The target was small ribosomal subunit protein uS19c, a component of the chloroplast ribosome. Its binding site ran across several strands and onto neighboring helices and loops.

Target sequence: MTRSLKKNPFVANHLLRKIEKLNKKAEKEIIVTWSRASTIIPTMIGHTIAIHNGREHLPIYITDRMVGHKLGEFAPTLNFRGHAKNDNKSRR

Starting nanobody (VHH): QVQLVESGGGLVQPGGSLRLSCAASGFTFSSNVVITMGWFRQAPGQGLEAVAAIIIVVGITYYADSVKGRFTISRDNSKNTLYLQMNSLRAEDTAVYYCAALEIILGGPIRPEMYWGQGTLVTVSS

Modelled complex:
């Protein structure tokens, strides 16, 4: 873990409240968020967070190796279509 | 490297069933890799819609509200194949269905990679 946790990490208030609520209940409900700028903190480990990528919410399982990264790093924007080796840029 | 090949699409009457398959290859399975697989669909003249997803390591599943109770996502670990069982099909389920995978490699710069199959057409028509 090389950075971001030594600073005051930004975490959206609604996300903090949802995590705290679920942790108290020991429930694994999917957490939906638009906050791509929120930093992953240890209390999020083991939760699944559906992160908006500009079009869809992508469900991402949070592991301990993700702490300190921003949620948006795990849900690519604008380029939700990857590629096949023969895919062209037209979606037909 | 990662390849996804769908099959199982076709024409079916309302109320009918289909099972879509997605043969997957080329994934690296390790503690440094998080993989979510799933199905998206695109109906004529509509945007891409997420249908169902499964997180490979933990088996947690998700469904769009429009398909809950009718569709089931599953995976055969021995065959590295993702399935979508579609029951009680409706005309509005008509779409091209795409198998998709999000592979996230950790332990360095974060590199999320999104892989897509070529799609399989499902037509629900009386």
């Amino acid at each position: 873990m090389t950075r971001s946790l030594k600073k005051n990490p930004f975490v959206a208030n609604h996300l903090l409240r949802k995590i705290e609520k679920l942790n108290k209940k020991a429930e694994k409900e999917i957490i939906v968020t638009w906050s791509r700028a929120s930093t992953i903190i240890p209390t999020m480990i083991g939760h699944t967070i559906a992160i908006h990528n500009g079009r869809e919410h992508l469900p991402i399982y949070i592991t301990d190796r993700m702490v300190g990264h921003k949620l948006g790093e795990f849900a690519p924007t604008l380029n939700f279509r990857g590629h096949a080796k023969n895919d062209n840029k037209s979606r037909r | 490297q990662v390849q996804l090949v769908e099959s199982g699409g076709g024409l079916v009457q309302p109320g009918g069933s289909l099972r879509l398959s997605c043969a997957a290859s080329g994934f690296t399975f390790s503690s440094n890799v998080v993989i979510t697989m799933g199905w998206f669909r695109q109906a004529p003249g509509q945007g891409l819609e997420a249908v169902a997803a499964i997180i490979i390591v933990v088996g947690i599943t998700y469904y769009a509200d429009s398909v809950k109770g009718r569709f089931t996502i599953s995976r055969d670990n021995s065959k590295n194949t993702l399935y979508l069982q579609m029951n009680s099909l409706r005309a509005e389920d008509t779409a091209v269905y795409y198998c998709a995978a999000l592979e996230i490699i950790l332990g360095g710069p974060i590199r999320p990679e999104m892989y897509w199959g070529q799609g399989t057409l499902v037509t629900v028509s009386s």

Residues are numbered sequentially along each chain, without an antibody numbering scheme. At the start, the binder's CDR2 loop covered target Ile30, Thr48, Pro59 and Tyr61, while CDR1 hydrogen-bonded to target Arg65 and the Pro59 backbone. CDR3 lay over a largely hydrophobic patch that included target Ile60, Met66, Phe74 and Pro76, and the framework reached target Glu56 and Phe80. All structures and binding effects were computed with a model, not measured. Each round mutated the template, meaning the best design up to that point.

In round 1, mutating tyrosine 115 to threonine was predicted to strongly disfavor complex formation. This CDR3 residue had no persistent contact with the target, yet the variant could not be placed reliably. The contacts did not explain the loss, although the ring may have supported the binder's own loop. The starting design remained the template.

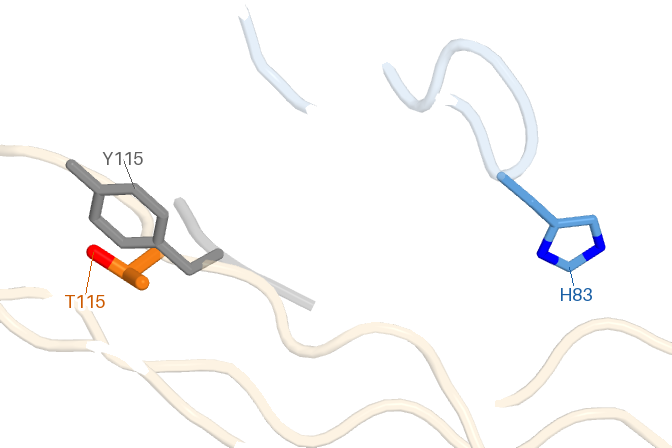
Tyrosine 115 to threonine near target His83, with the old side chain gray, the new one orange and the target blue. Each close-up shows one of several predicted models, with close polar atoms joined by dashes; the text goes by what most predictions agree on, which may be fewer bonds.

Round 2 changed isoleucine 60 to threonine in CDR2, which made predicted binding stronger. The isoleucine had only grazed target Thr48, whereas the threonine settled against target Ile30, and binder Tyr62 gained a contact with target Ala50. A smaller, more polar side chain may have let this edge of the binder sit closer. The mutation was carried forward.

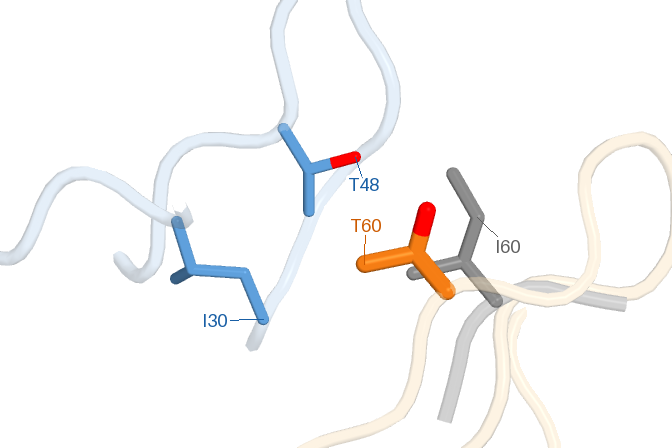
Isoleucine 60 to threonine, with target Ile30 and Thr48.

Round 3 tried leucine 106 to tyrosine, and modelled affinity worsened sharply. The CDR3 leucine had rested against target Arg65 and Met66, and no dependable bound arrangement emerged with tyrosine. A longer, rigid ring with a polar tip probably fitted poorly where a compact aliphatic group had sat.

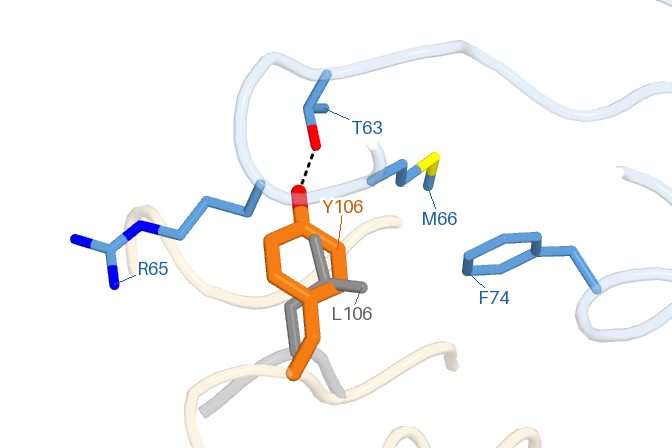
Leucine 106 to tyrosine among target Thr63, Arg65, Met66 and Phe74.

With threonine 36 to valine in round 4, the binder likely ranked far below the template. The CDR1 threonine had hydrogen-bonded to the backbone of target Pro59, and the variant's position on the target was uncertain. Valine has nearly the same shape but carries a methyl in place of the hydroxyl, which pointed to the lost hydrogen bond as the cause.

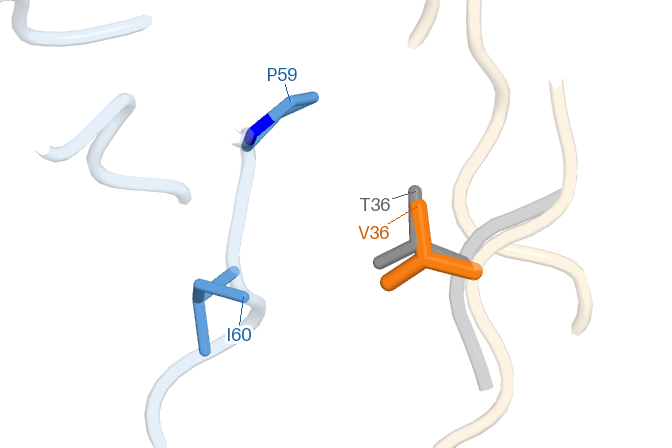
Threonine 36 to valine, with target Pro59 and Ile60.

In round 5, threonine 61 to valine likely disfavored complex formation. Either residue at this CDR2 position only brushed target Ile30, and binder Val57 even gained a contact with target Tyr61. The contacts therefore offered no clear reason for the decline, and the template kept its threonine.

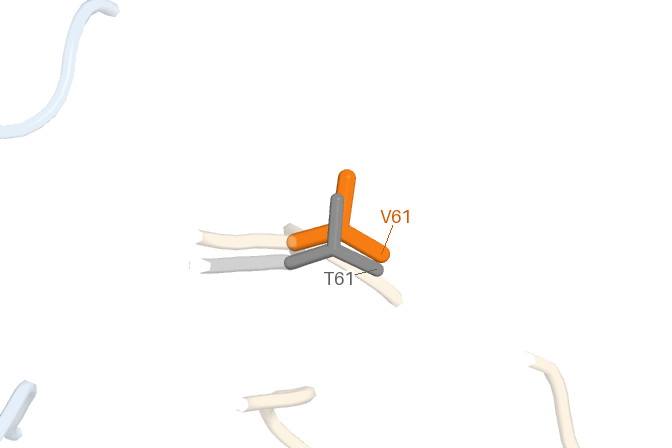
Threonine 61 to valine, with no target residue close enough to draw.

Round 6 changed alanine 53 to lysine and made predicted binding much weaker. The small CDR2 alanine had sat directly against target Pro59, and the lysine variant yielded no credible complex. There was probably too little room for a long side chain, and burying a charge against a proline ring would be costly.

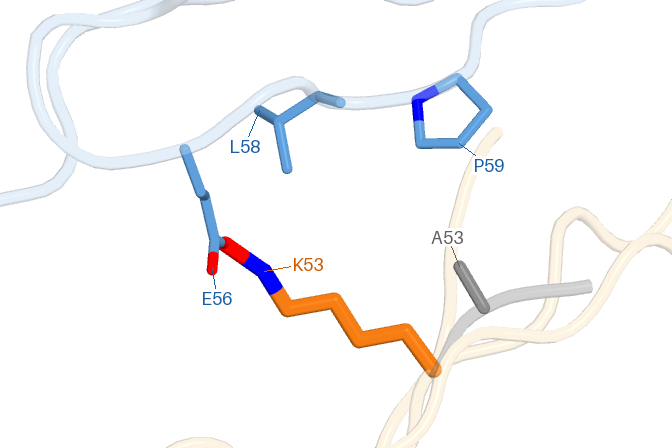
Alanine 53 to lysine beside target Glu56, Leu58 and Pro59.

Round 7 combined asparagine 32 to glycine, alanine 53 to tyrosine and isoleucine 104 to tyrosine. Computed affinity fell steeply. In the template, binder Asn32 had hydrogen-bonded to target Arg65, Ala53 had met target Pro59, and Ile104 had covered target Ile60 and Phe74. The variant had no well-defined placement. Losing the hydrogen bond or crowding either nonpolar contact could have been responsible, but the effects could not be separated.

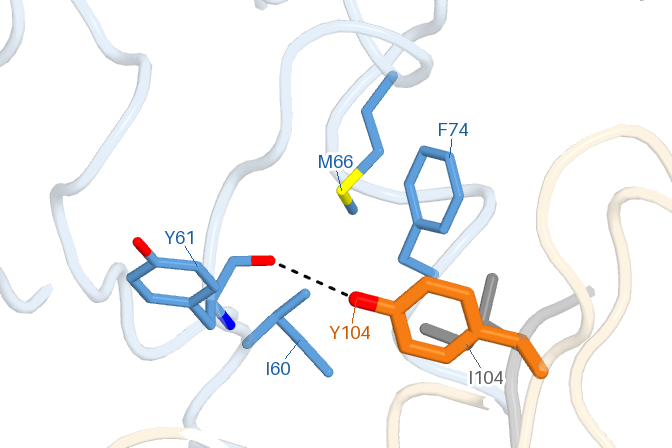
Isoleucine 104 to tyrosine, with target Ile60, Tyr61, Met66 and Phe74.

With asparagine 32 to aspartate, isoleucine 55 to valine and glycine 107 to threonine in round 8, the binder likely ranked above the template. In CDR1, Asp32 turned the hydrogen bond with target Arg65 into a salt bridge. In CDR2, the shorter Val55 stayed against target Pro59 and Tyr61 but gave up Thr48 and Ile60. In CDR3, Gly107 had skimmed target Arg65, whereas Thr107 made no lasting contact. Charge pairing was a plausible source of the gain, though it was not tested alone. All three mutations entered the template.

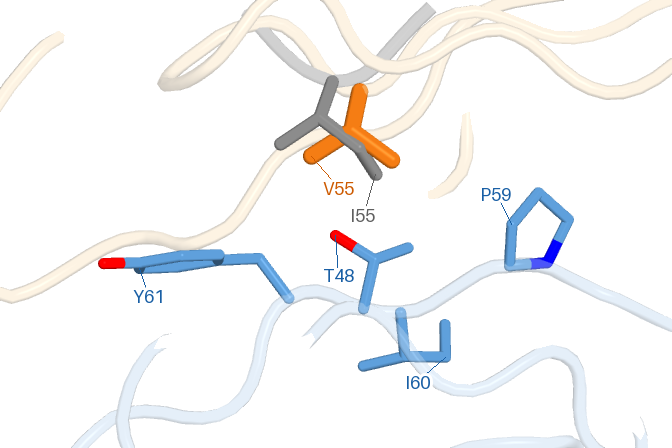
Isoleucine 55 to valine, with target Thr48, Pro59, Ile60 and Tyr61.

In round 9, serine 31 to threonine, aspartate 32 to threonine and tyrosine 62 to serine were together predicted to strongly disfavor complex formation. Binder Ser31 had no regular partner, but Asp32 had paired with target Arg65, and the CDR2 ring of Tyr62 had spanned target Ile30, Ala50, His57 and Pro59. Removing both a charge and a broad packing surface may explain why the model found no reliable binding mode.

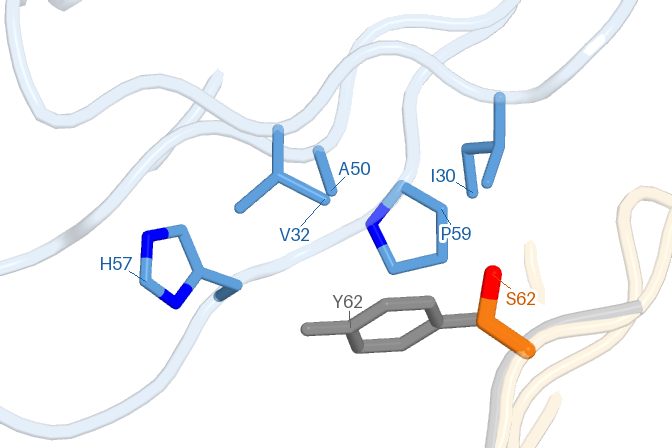
Tyrosine 62 to serine, with target Ile30, Val32, Ala50, His57 and Pro59.

Round 10 introduced serine 31 to glutamate, alanine 53 to serine and isoleucine 104 to leucine, which made modelled binding weaker. Binder position 31 still had no steady partner, Ser53 stayed on target Pro59, and Leu104 stayed on target Ile60 and Phe74. Binder Val34 added a contact with target Tyr61. The contacts did not account for the decline, though a hydroxyl beside the proline or altered branching at position 104 might have spoiled the fit.

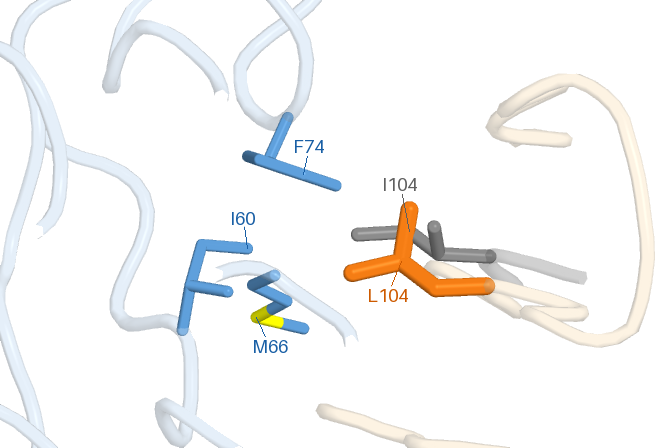
Isoleucine 104 to leucine, with target Ile60, Met66 and Phe74.

Round 11 tested glutamate 103 to valine, and predicted affinity improved. Neither residue at this CDR3 position touched the target consistently, so the benefit was presumably indirect. Valine favors an extended backbone and may have steadied the neighboring binder residues Leu102 and Ile104, or removing a charge from this hydrophobic stretch may have helped. Val103 was carried forward.

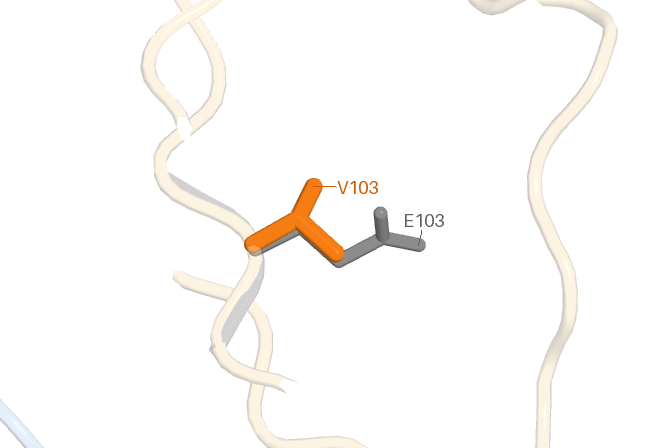
Glutamate 103 to valine, with no target residue near enough to show.

With threonine 36 to leucine, isoleucine 104 to leucine and leucine 106 to tryptophan in round 12, the binder likely ranked far below the template. Binder Thr36 had bonded to the backbone of target Pro59, Ile104 had lain on target Ile60 and Phe74, and Leu106 had met target Thr63, Arg65 and Met66. The variant could not be positioned with any certainty. The missing hydroxyl at 36 and the large ring at 106 echoed rounds 4 and 3, so either might have sufficed.

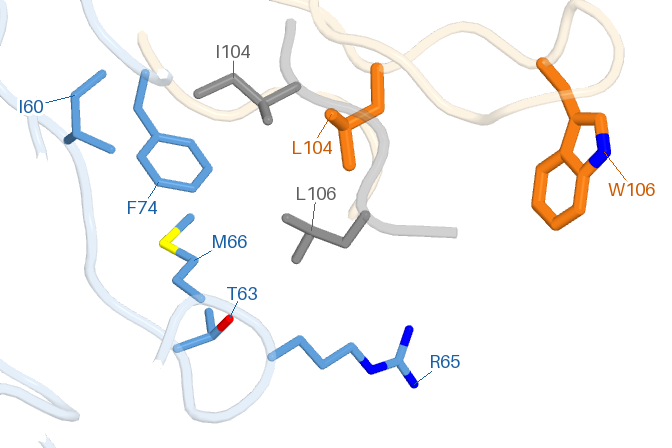
Isoleucine 104 to leucine and leucine 106 to tryptophan, with target Ile60, Thr63, Arg65, Met66 and Phe74.

In round 13, serine 31 to threonine likely left complex formation about unchanged. The CDR1 serine had made no stable contact, and threonine only brushed target Arg65, as suited a position on the rim. This suggested that the loss in round 9 came from the other mutations. The template kept Ser31.

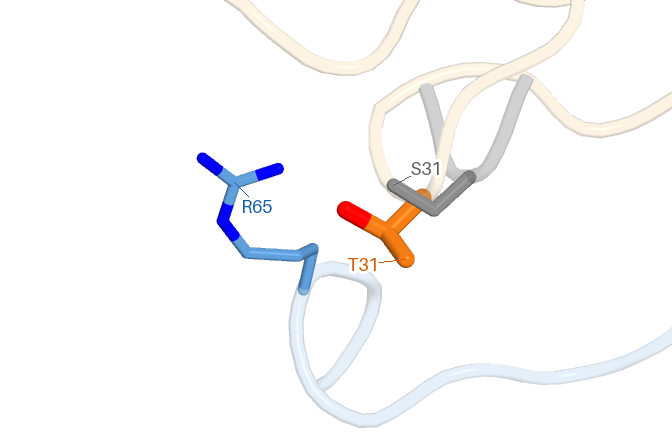
Serine 31 to threonine near target Arg65.

Round 14 combined aspartate 32 to arginine, threonine 36 to isoleucine and tyrosine 62 to phenylalanine, making predicted binding much weaker. No trustworthy complex emerged. Binder Arg32 put a like charge where aspartate had paired with target Arg65, and Ile36 lacked the hydroxyl that had bonded to target Pro59. Binder Phe62 retained the ring that had covered target Ile30, Val32, Ala50, His57 and Pro59, so it seemed the mildest change, but its own effect remained unknown.

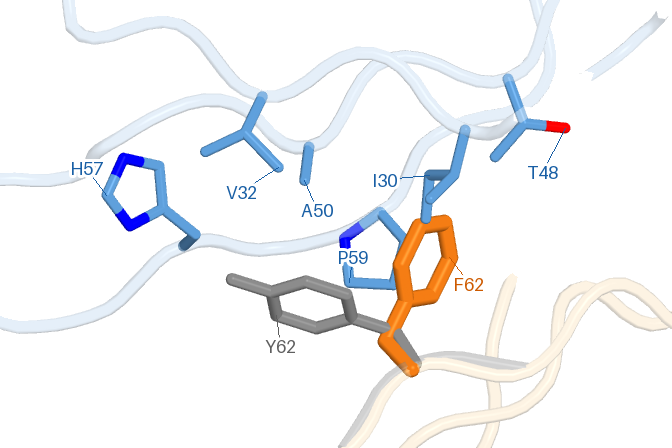
Tyrosine 62 to phenylalanine, with target Ile30, Val32, Thr48, Ala50, His57 and Pro59.

Round 15 tried proline 112 to valine, and computed affinity was roughly maintained. Both CDR3 residues lay against target Phe74 and Pro76, suggesting that a compact nonpolar group mattered more than proline's rigidity. Binder Val57 also reached target Tyr61, and binder Ile104 reached target Met66, without evident benefit. The mutation was not adopted.

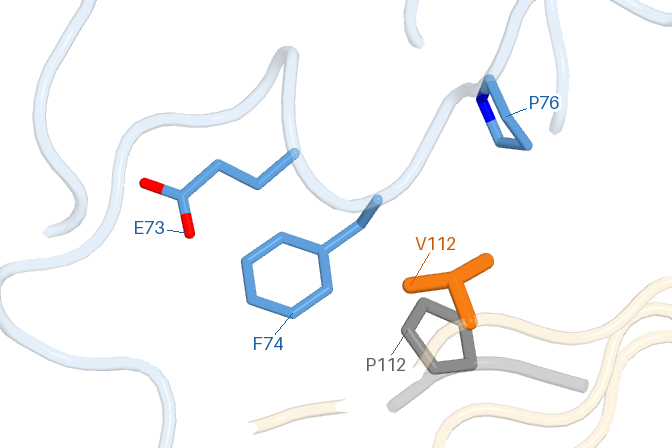
Proline 112 to valine beside target Glu73, Phe74 and Pro76.

With methionine 114 to proline in round 16, the binder likely ranked far below the template. The methionine had leaned on target Leu78, and the variant had no convincing bound orientation. Proline has less reach, restricts the backbone and lacks an amide hydrogen, so it may have both removed that contact and distorted the base of CDR3.

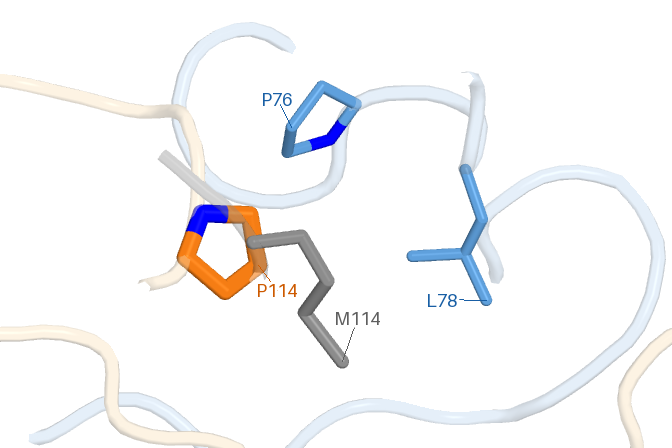
Methionine 114 to proline, with target Pro76 and Leu78.

In round 17, serine 31 to histidine, valine 55 to alanine and valine 58 to proline likely had little net effect on complex formation. Binder His31, like serine, found no steady partner. Ala55 only grazed target Thr48, Pro59 and Tyr61, where valine had sat firmly on the latter two, while Pro58 preserved the contact with target Tyr61. Elsewhere, binder Phe40 met target Glu56, and binder Thr60 hydrogen-bonded to target Thr48. Binder Ala50 lost its backbone hydrogen bond to target Glu56, and binder Leu102 left target Ile60. Gains and losses may have cancelled, and the template stood.

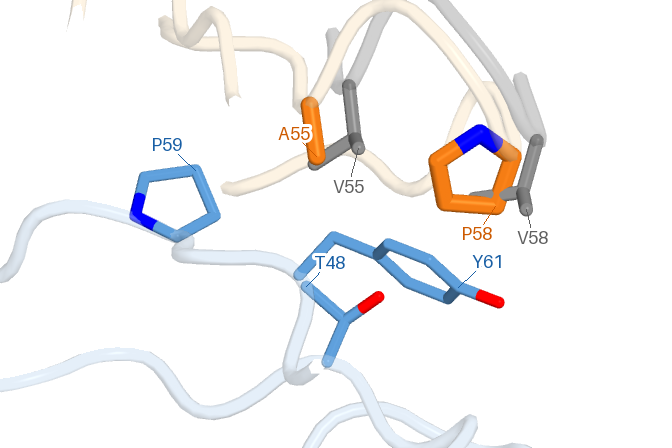
Valine 55 to alanine and valine 58 to proline, with target Thr48, Pro59 and Tyr61.

The best design was the template from round 11, which carried Asp32, Val55, Thr60, Val103 and Thr107. It was predicted to bind far better than the starting design, and its interface was modelled with confidence.

Final sequence: QVQLVESGGGLVQPGGSLRLSCAASGFTFSSDVVITMGWFRQAPGQGLEAVAAIVIVVGTTYYADSVKGRFTISRDNSKNTLYLQMNSLRAEDTAVYYCAALVIILTGPIRPEMYWGQGTLVTVSS

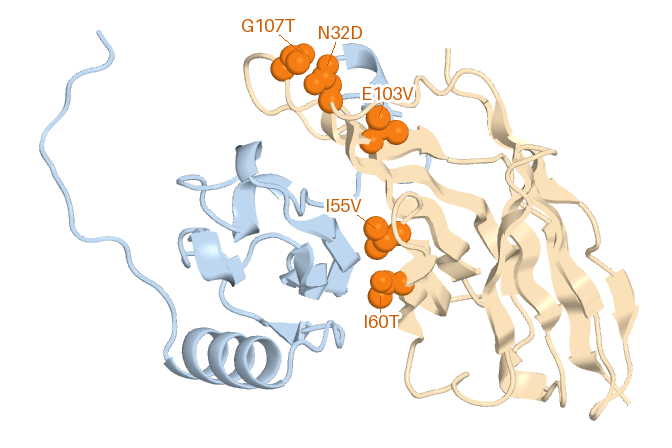
The whole final complex, with the target pale blue, the binder pale orange and the side chains that differ from the start as orange spheres.

Overall, the predictions favored a closely fitted, mostly nonpolar interface with well-placed polar anchors. In CDR1, these were a hydroxyl at position 36 for the backbone of target Pro59 and, on evidence from combined mutations, an acidic residue at 32 for target Arg65. In CDR2, they favored a small alanine at 53 against target Pro59, threonine at 60 beside target Ile30, and probably a broad aromatic ring at 62. In CDR3, aliphatic side chains suited position 104 on target Ile60 and Phe74, 106 on target Arg65 and Met66, and 114 on target Leu78, while the framework's Leu48, Tyr98 and Trp116 gathered around target Phe80.

Binder positions 31 and 112 tolerated modest changes, as did 55 and 58 in combination. Little direct contact did not make a position free, since the predictions preferred the binder's Thr61, Val103 and Tyr115 to the alternatives tried. They argued against removing the hydroxyl at 36, placing bulky residues at 53 or aromatic rings at 106, and putting proline at 114.